Shaping a minibinder against a TetR/AcrR family regulator

The starting design was an 85-residue minibinder that laid its third and fourth helices against a mostly helical surface of its target, a TetR/AcrR family transcriptional regulator from Streptosporangiaceae. All structures and binding outcomes here were computed, with no experimental measurement behind them.

Target sequence: MEQLVEVAVRLVLEDMLPDELPMLAAEALARGVDSPALRELAGLFSHEVRESRDLFHQAMEELGSPVPDVEEARPRMMAVVARRALRGEMSLPSAAHGVYWQSCYISTSRPSRTEIMMAFLSLQTAWEDHPEKRAQIEEHIRAAMRRLLEELEGPARTP

Starting binder sequence: DIDELEEIVDKMEDSGDKEELRKAFEEFLDELKSYPRKPSPKTRRRFERRLVRIYELAKRFGDEEIIESLGPVVNYILSNFSAAR

Here is the predicted structure of the unmutated complex.
């Protein structure tokens, strides 16, 4: 289910192509995630991109996790990148740049936007400029990613 | 836009130890006027690195006005990127 939520975010932000959706649906079914629209999506050919997109939206509704709009998706994408970095699934400087990139597109009225944006851009730059300190800088990137996740996800569910 | 950002910089309190920082920021904003609509990755990265330098200097000197102005600068760069998408 978490993987499909990440797919929804990437699809909305045009970070992936819809021709991947039938395979992703089949993989989710194999993991026990199931809905009528998801089963139909898994049966489509990769060139059926419009129907795949429509069925994916319907499947996510049936699974109780509606596809977010663009404004909602951006902070969720930052959280996706942070989690992948902390799991070792992305290089830490690439993940720092990815968070920076998404932060450039969130609402300018968000109070921490500039701080997030500049913190991660600075960490990526320091990593590039100081190869002798990369282990230390990578630990700073990890710490910044943990703080980011607490800011993005903590208050929404746990007052 | 850039003209509004230049007015913000012009209104910033001028101090001897901050004058070099303010001049660097003004020069960067002037260079942004020639920022291409579809920048190469190399051109974009060069501007990002200059933005980092200005931010680090502003933090060192505690110049909150320049730090707060960086958001609109990033918005200007991104409006050029958005037109390319």
């Amino acid at each position: 289910m978490e993987q499909l939520v990440e797919v929804a975010v990437r699809l909305v932000l045009e970070d992936m192509l819809p021709d991947e959706l039938p395979m992703l649906a089949a993989e989710a079914l194999a993991r026990g995630v199931d809905s009528p629209a998801l089963r139909e999506l898994a049966g489509l050919f990769s060139h059926e991109v419009r129907e795949s997109r429509d069925l994916f939206h319907q499947a996510m509704e049936e699974l109780g996790s509606p596809v977010p709009d663009v404004e909602e998706a951006r902070p969720r994408m930052m959280a996706v990148v942070a989690r992948r970095a902390l799991r070792g699934e992305m290089s830490l400087p690439s993940a720092a740049h990815g968070v920076y990139w998404q932060s450039c597109y969130i609402s300018t009225s968000r109070p921490s936007r500039t701080e997030i944006m500049m913190a991660f851009l600075s960490l990526q730059t320091a990593w590039e400029d100081h190869p002798e300190k990369r282990a230390q800088i990578e630990e700073h990137i990890r710490a910044a990613m943990r703080r980011l996740l607490e800011e993005l996800e903590g208050p929404a569910r746990t007052p | 836009d850039i003209d509004e950002l230049e007015e913000i910089v012009d209104k910033m309190e001028d101090s001897g130890d901050k004058e070099e920082l303010r001049k660097a920021f003004e020069e960067f904003l002037d260079e942004l006027k020639s920022y291409p609509r579809k920048p190469s990755p190399k051109t974009r990265r060069r501007f990002e690195r200059r933005l980092v330098r200005i931010y680090e200097l502003a933090k060192r000197f505690g110049d909150e006005e320049i730090i707060e102005s960086l958001g609109p600068v990033v918005n200007y760069i991104l409006s050029n990127f958005s037109a390319a998408r």

Every substitution was in the binder, and every residue numbered above 85 belongs to the target. On helix 3, R45 and R49 paired with the target's acidic patch of E128 and D129, while V52 and Y55 covered a nonpolar patch around M118 and L121. R44 and E48 met the target's aromatic W101 and Y100, respectively. From helix 4, V74 touched target M117, N75 hydrogen-bonded to R113, and L78 rested on C104.

Round 1 made I66V in helix 4 and S82G in a loop. I66 had no lasting target contact, and S82 only grazed target Y105. Computed against the starting design, the pair was positive for binding. Neither new residue held on to the target, but binder E48 moved its hydrogen bond from Y100 to H97, and L70 reached M118, suggesting an indirect effect. This variant became the incumbent, the best design so far and the basis for further substitutions.

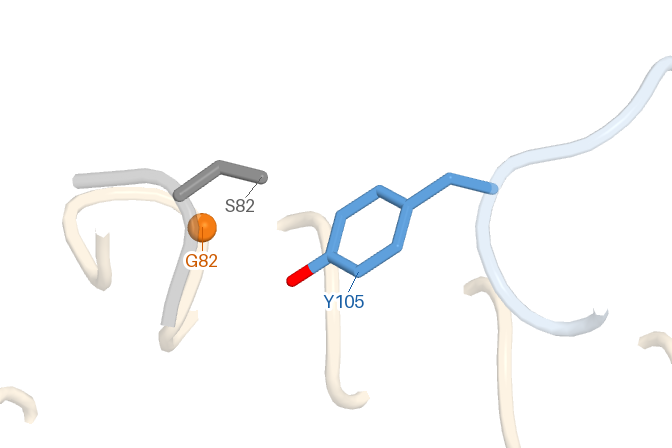
S82G is shown near target Y105, with the old side chain in gray, the new residue in orange and the target in blue. Dashes in these pictures mark polar contacts in a single prediction; only those that persist from model to model count as bonds in the text.

Round 2 combined E48K, N75K and L78Y. E48 had bonded to target H97 and lain against Y100 and L121, N75 had bonded to R113, and L78 had touched C104 and Y105. Here the substitutions sharply lowered predicted binding. Y78 gained a hydrogen bond to Y100, but both lysines lost their predecessors' bonds, and binder R44 and R45 let go of their partners. Reversing the charge at position 48 may have unsettled those neighboring arginines.

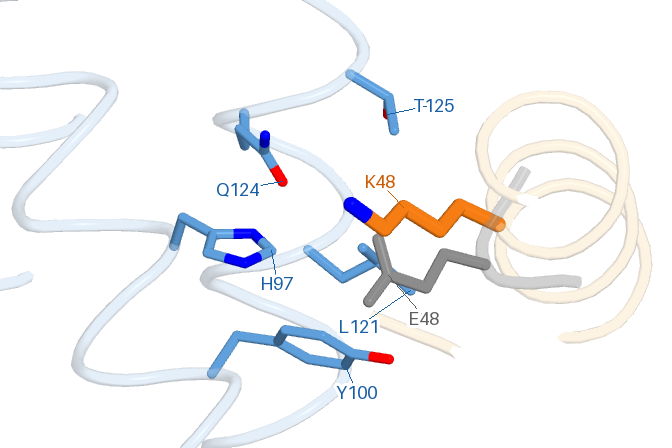
E48K is shown with target H97, Y100 and L121.

Round 3 tried R44Y, V52T and N75H. R44 had leaned on target W101, V52 on L121, S122 and T125, and N75 had bonded to R113. The predicted effect was to leave binding about as it was, so the incumbent stayed. T52 kept S122 and T125, while Y44 and H75 found no stable partners, which suggested that the lost contacts were dispensable in this combination.

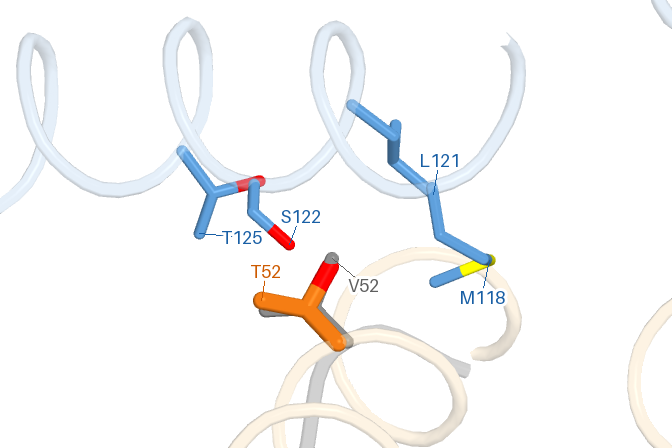
V52T is shown with target L121, S122 and T125.

Round 4 introduced P36Q, Y55F and V74A. The loop residue P36 had no regular partner, Y55 had covered target M118, and V74 had touched C104 and M117. In terms of predicted binding, this was a step backward from the incumbent. F55 stayed on M118, but A74 disengaged, the binder shifted, and L70 left M118. Reduced nonpolar packing was a possible cause, though no single substitution could be blamed.

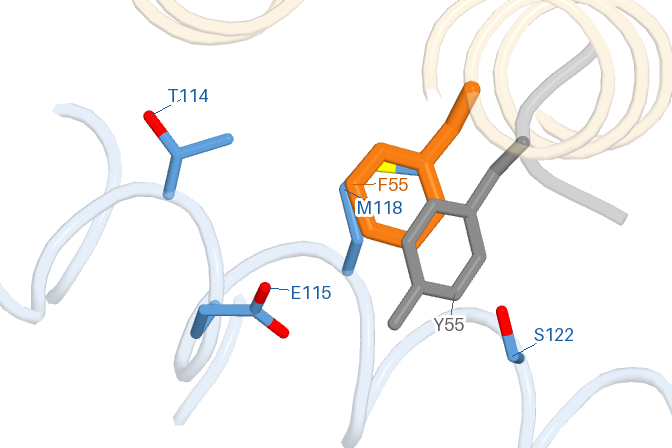
Y55F is shown beside target M118 and S122.

Round 5 placed R45H, E48L and V52N along helix 3. R45 had held target T125 and E128, E48 had bonded to H97, and V52 had sat against L121, S122 and T125. Computed against the incumbent, the set was roughly flat for binding and was not kept. In a shifted pose, H45 bonded to Y100, L48 met Y100 and M117, and N52 bonded to S122 and the M118 backbone. These new contacts apparently offset those lost.

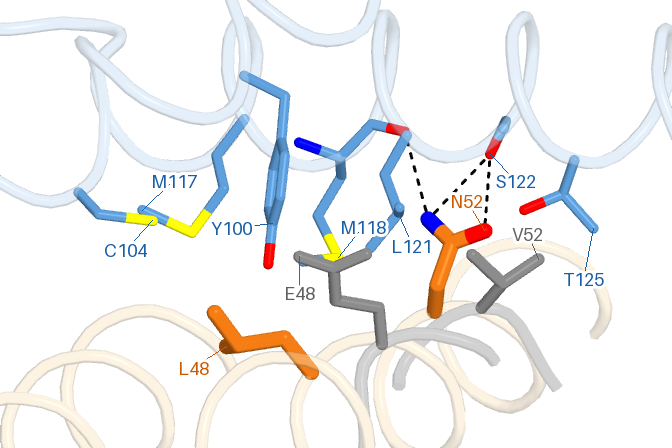
V52N and E48L are shown with target Y100, M117, M118 and S122.

Round 6 paired R45N with E48Y, replacing the binder's links to target T125, E128 and H97. Here the pair greatly lowered predicted binding. The variant could not be placed reliably on the target, so no new contacts could explain the drop.

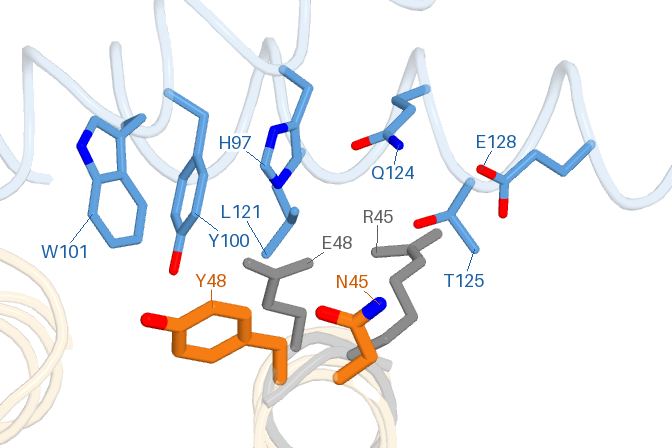
R45N and E48Y are overlaid on the incumbent's pose near target H97, Y100, T125 and E128.

Round 7 made R45K, Y55K and L78F. R45 had engaged target T125 and E128, Y55 had rested on M118, and L78 on C104 and Y105. What these did to modelled binding was weaken it severely. K45 kept the salt bridge but lost T125, K55 stayed on M118 and bonded to S122, and F78 retained only C104. Lysine may have been a poor stand-in for arginine's broader hydrogen bonding, or for a ring beside methionine.

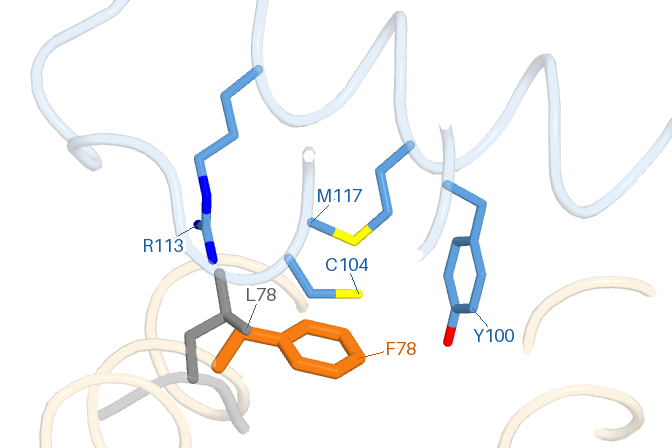
L78F is shown near target Y100, C104 and M117, with the old binder overlaid on the new pose.

Round 8 tried R49E and Y55E. R49 had formed salt bridges with target E128 and D129, and Y55 had covered M118. For predicted binding, this was a long step backward from the incumbent. No dependable pose emerged, although chemistry suggested that E49 would repel the acidic patch and E55 would suit a methionine surface poorly.

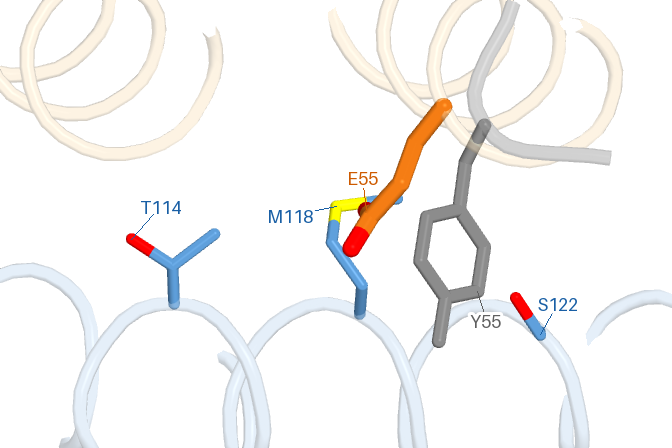
Y55E is overlaid on the incumbent's pose near target T114, M118 and S122.

Round 9 combined E48Y and L78T. E48 had contacted target H97, Y100 and L121, and L78 had touched C104 and Y105. Computed against the incumbent, the pair was strongly negative for binding. Y48 kept only L121 and T78 only Y105, while binder R44 and R45 lost their partners, as in round 2. The bulky tyrosine may have disturbed that stretch of helix 3.

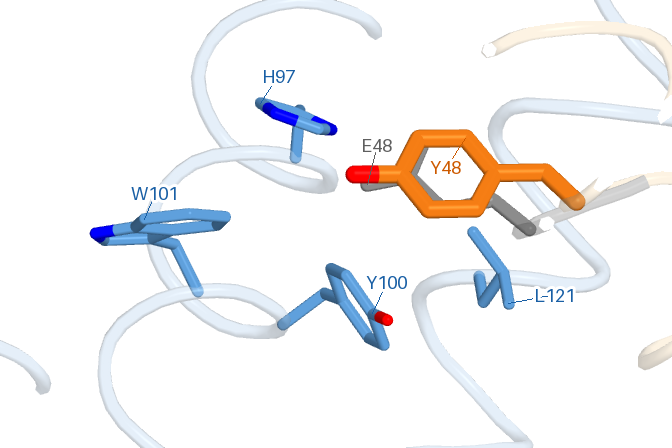
E48Y is shown with target H97, Y100, W101 and L121.

Round 10 introduced R45N and L51A. R45 had held target T125 and E128, whereas L51, also on helix 3, had only brushed Y100, M118 and L121. Here the shorter side chains lowered predicted binding steeply. N45 had no lasting partner, A51 just reached M118, and helix 4 lost some packing. Asparagine probably lacked the reach and charge to engage E128, though trimming L51 could also have mattered.

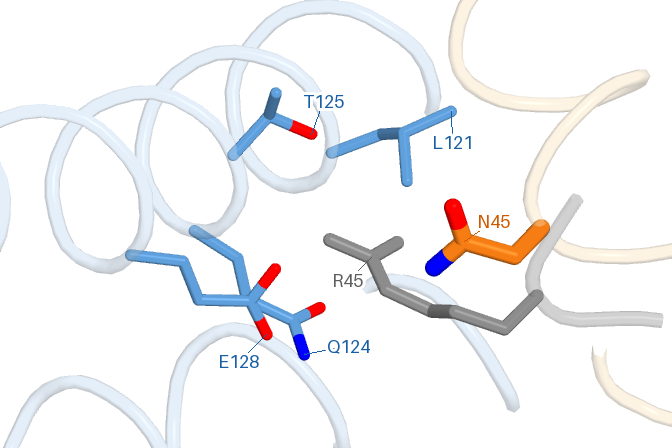
R45N is shown with target Q124, T125 and E128.

Round 11 made R45K, L51Y and L78I. R45 had bonded to target T125 and E128, L51 had skimmed the nonpolar patch, and L78 had met C104 and Y105. Their computed effect was to weaken binding greatly. Yet K45 kept E128 and traded T125 for Q124, Y51 bonded to Y100 and pressed on M118 and L121, and I78 retained leucine's partners. The contacts did not explain the loss.

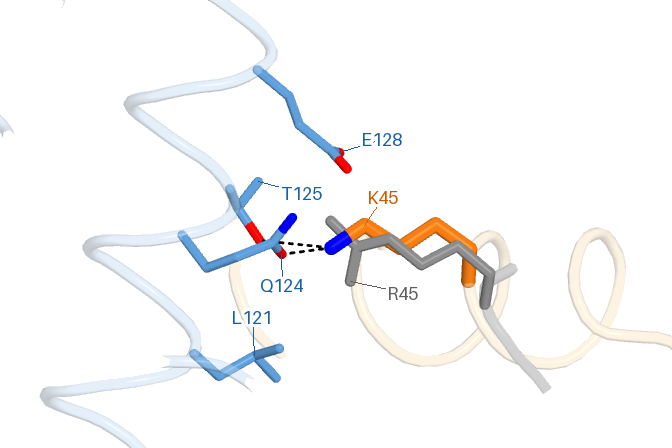
R45K is shown with target Q124, T125 and E128.

Round 12 paired L51W with G71R. L51 had lightly touched target Y100, M118 and L121, and G71 on helix 4 had grazed R113 and T114. In terms of expected binding, the pair fell behind the incumbent. W51 settled on M118 and R71 hardly met T114, while the binder shifted and lost packing from L70 and V74. The added bulk may have pushed helix 4 out of position.

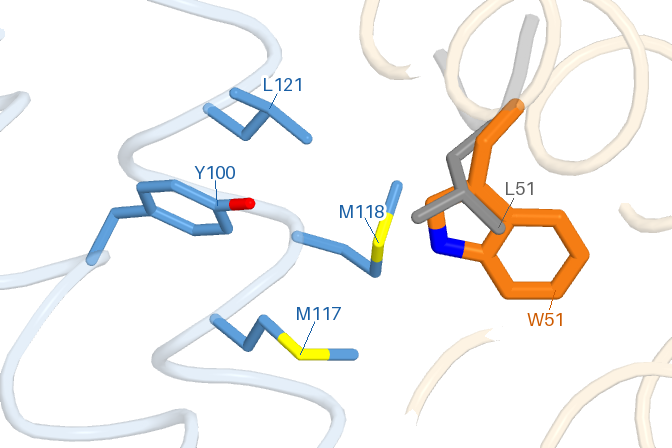
L51W is shown with target Y100, M117, M118 and L121.

Round 13 tried Y55W, V74G and L78T. Y55 had covered target M118, V74 had touched C104 and M117, and L78 had met C104 and Y105. Computed against the incumbent, the set was positive for binding, and this variant took its place. W55 stayed on M118, G74 made only glancing contact, and T78 fitted against W101, C104 and Y105. Binder N75 exchanged R113 for the C104 backbone, R44 bonded to H97, and L51 settled on M118, although V52 left T125.

Smaller side chains may have let helix 4 sit closer. However, shrinking position 74 had accompanied a loss in round 4, as had L78T itself in round 9, so the gain could be credited only to the combination.

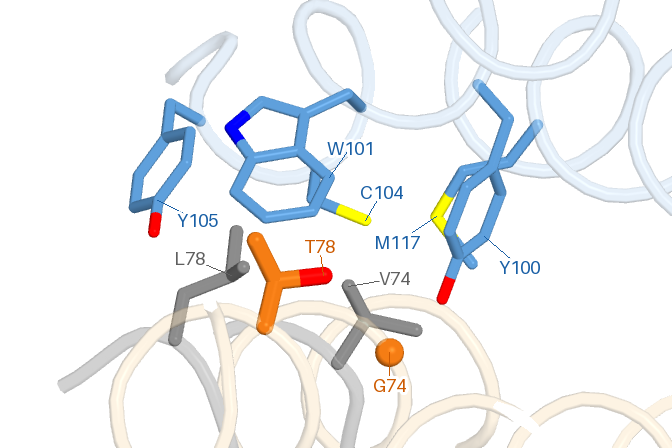
L78T and V74G are shown near target W101, C104, Y105 and M117, with the old binder overlaid on the new pose.

Round 14 made R45Y and T78V in the new incumbent. R45 had held target T125 and E128, and T78 had touched W101, C104 and Y105. Here the pair lowered predicted binding. Y45 hydrogen-bonded to E128 without a salt bridge, and V78 added Y100 to its contacts, but binder S79 lost a hydrogen bond to Y105. The extra packing apparently did not repay the polar losses.

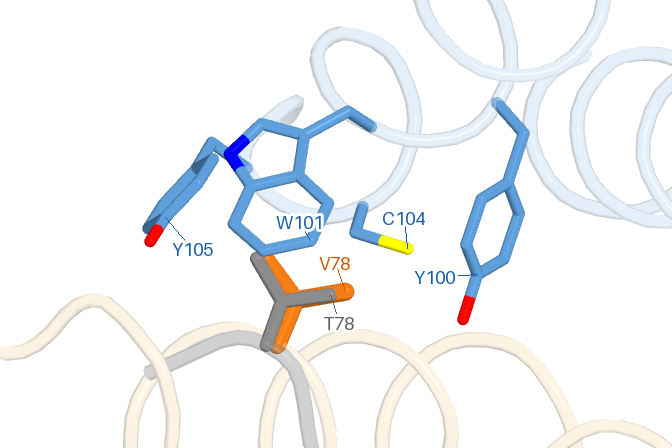
T78V is shown with target Y100, W101, C104 and Y105.

Round 15 combined R44K and E68Q. R44 had bonded to target H97 and leaned on W101, while E68 on helix 4 had grazed P111 and T114. What the pair did to predicted binding was weaken it. K44 lost both partners and Q68 only brushed T114. Binder T78 gained a bond to Y100, but S79 lost its bond to Y105. Arginine's flat guanidinium group may have suited this site in this pose, although replacing it had been tolerated in round 3, before it bonded to H97.

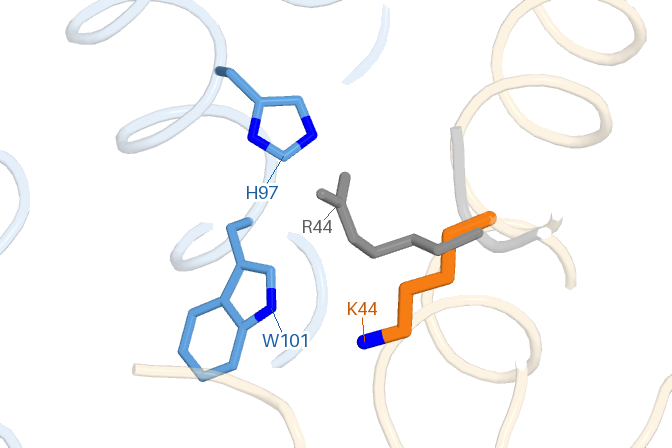
R44K is shown with target H97 and W101.

The best design overall was that of round 13, carrying Y55W, I66V, V74G, L78T and S82G. It was predicted to bind far better than the start, through a confidently modelled interface.

Final binder sequence: DIDELEEIVDKMEDSGDKEELRKAFEEFLDELKSYPRKPSPKTRRRFERRLVRIWELAKRFGDEEVIESLGPVGNYITSNFGAAR

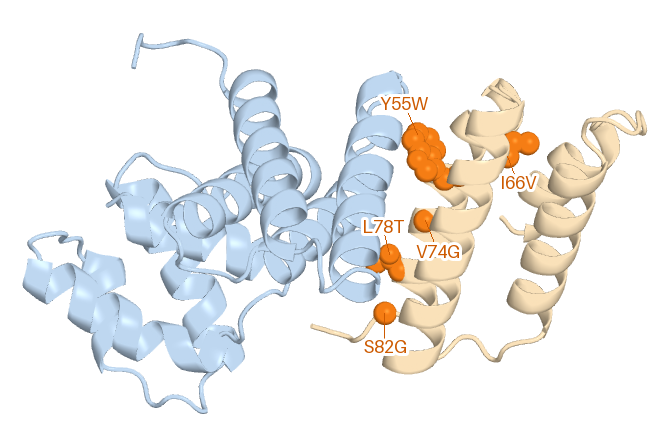
The whole final complex is shown with the target in pale blue, the binder in pale orange and the side chains that differ from the start as orange spheres.

The predictions favored a binder whose helix 3 matched the target's chemistry patch by patch. That meant arginines at 45 and 49 facing target E128 and D129, R44 and E48 beside H97, Y100 and W101, and nonpolar L51, V52 and W55 over M118 and L121. On helix 4 they favored small residues, G74 and T78, in combination with W55, leaving N75 and S79 to hydrogen-bond to the target's C104 backbone and Y105.

They disfavored designs with reversed charge at binder positions 48 or 49, tyrosine at 48, a charged residue at 55, aromatic bulk at 51 or 78, or alanine at 51. Even lysine at 45 appeared only in much weaker predicted binders, and losing R45 was tolerated only when a shifted pose supplied other contacts. Because substitutions always came in groups, each of these preferences remained an inference.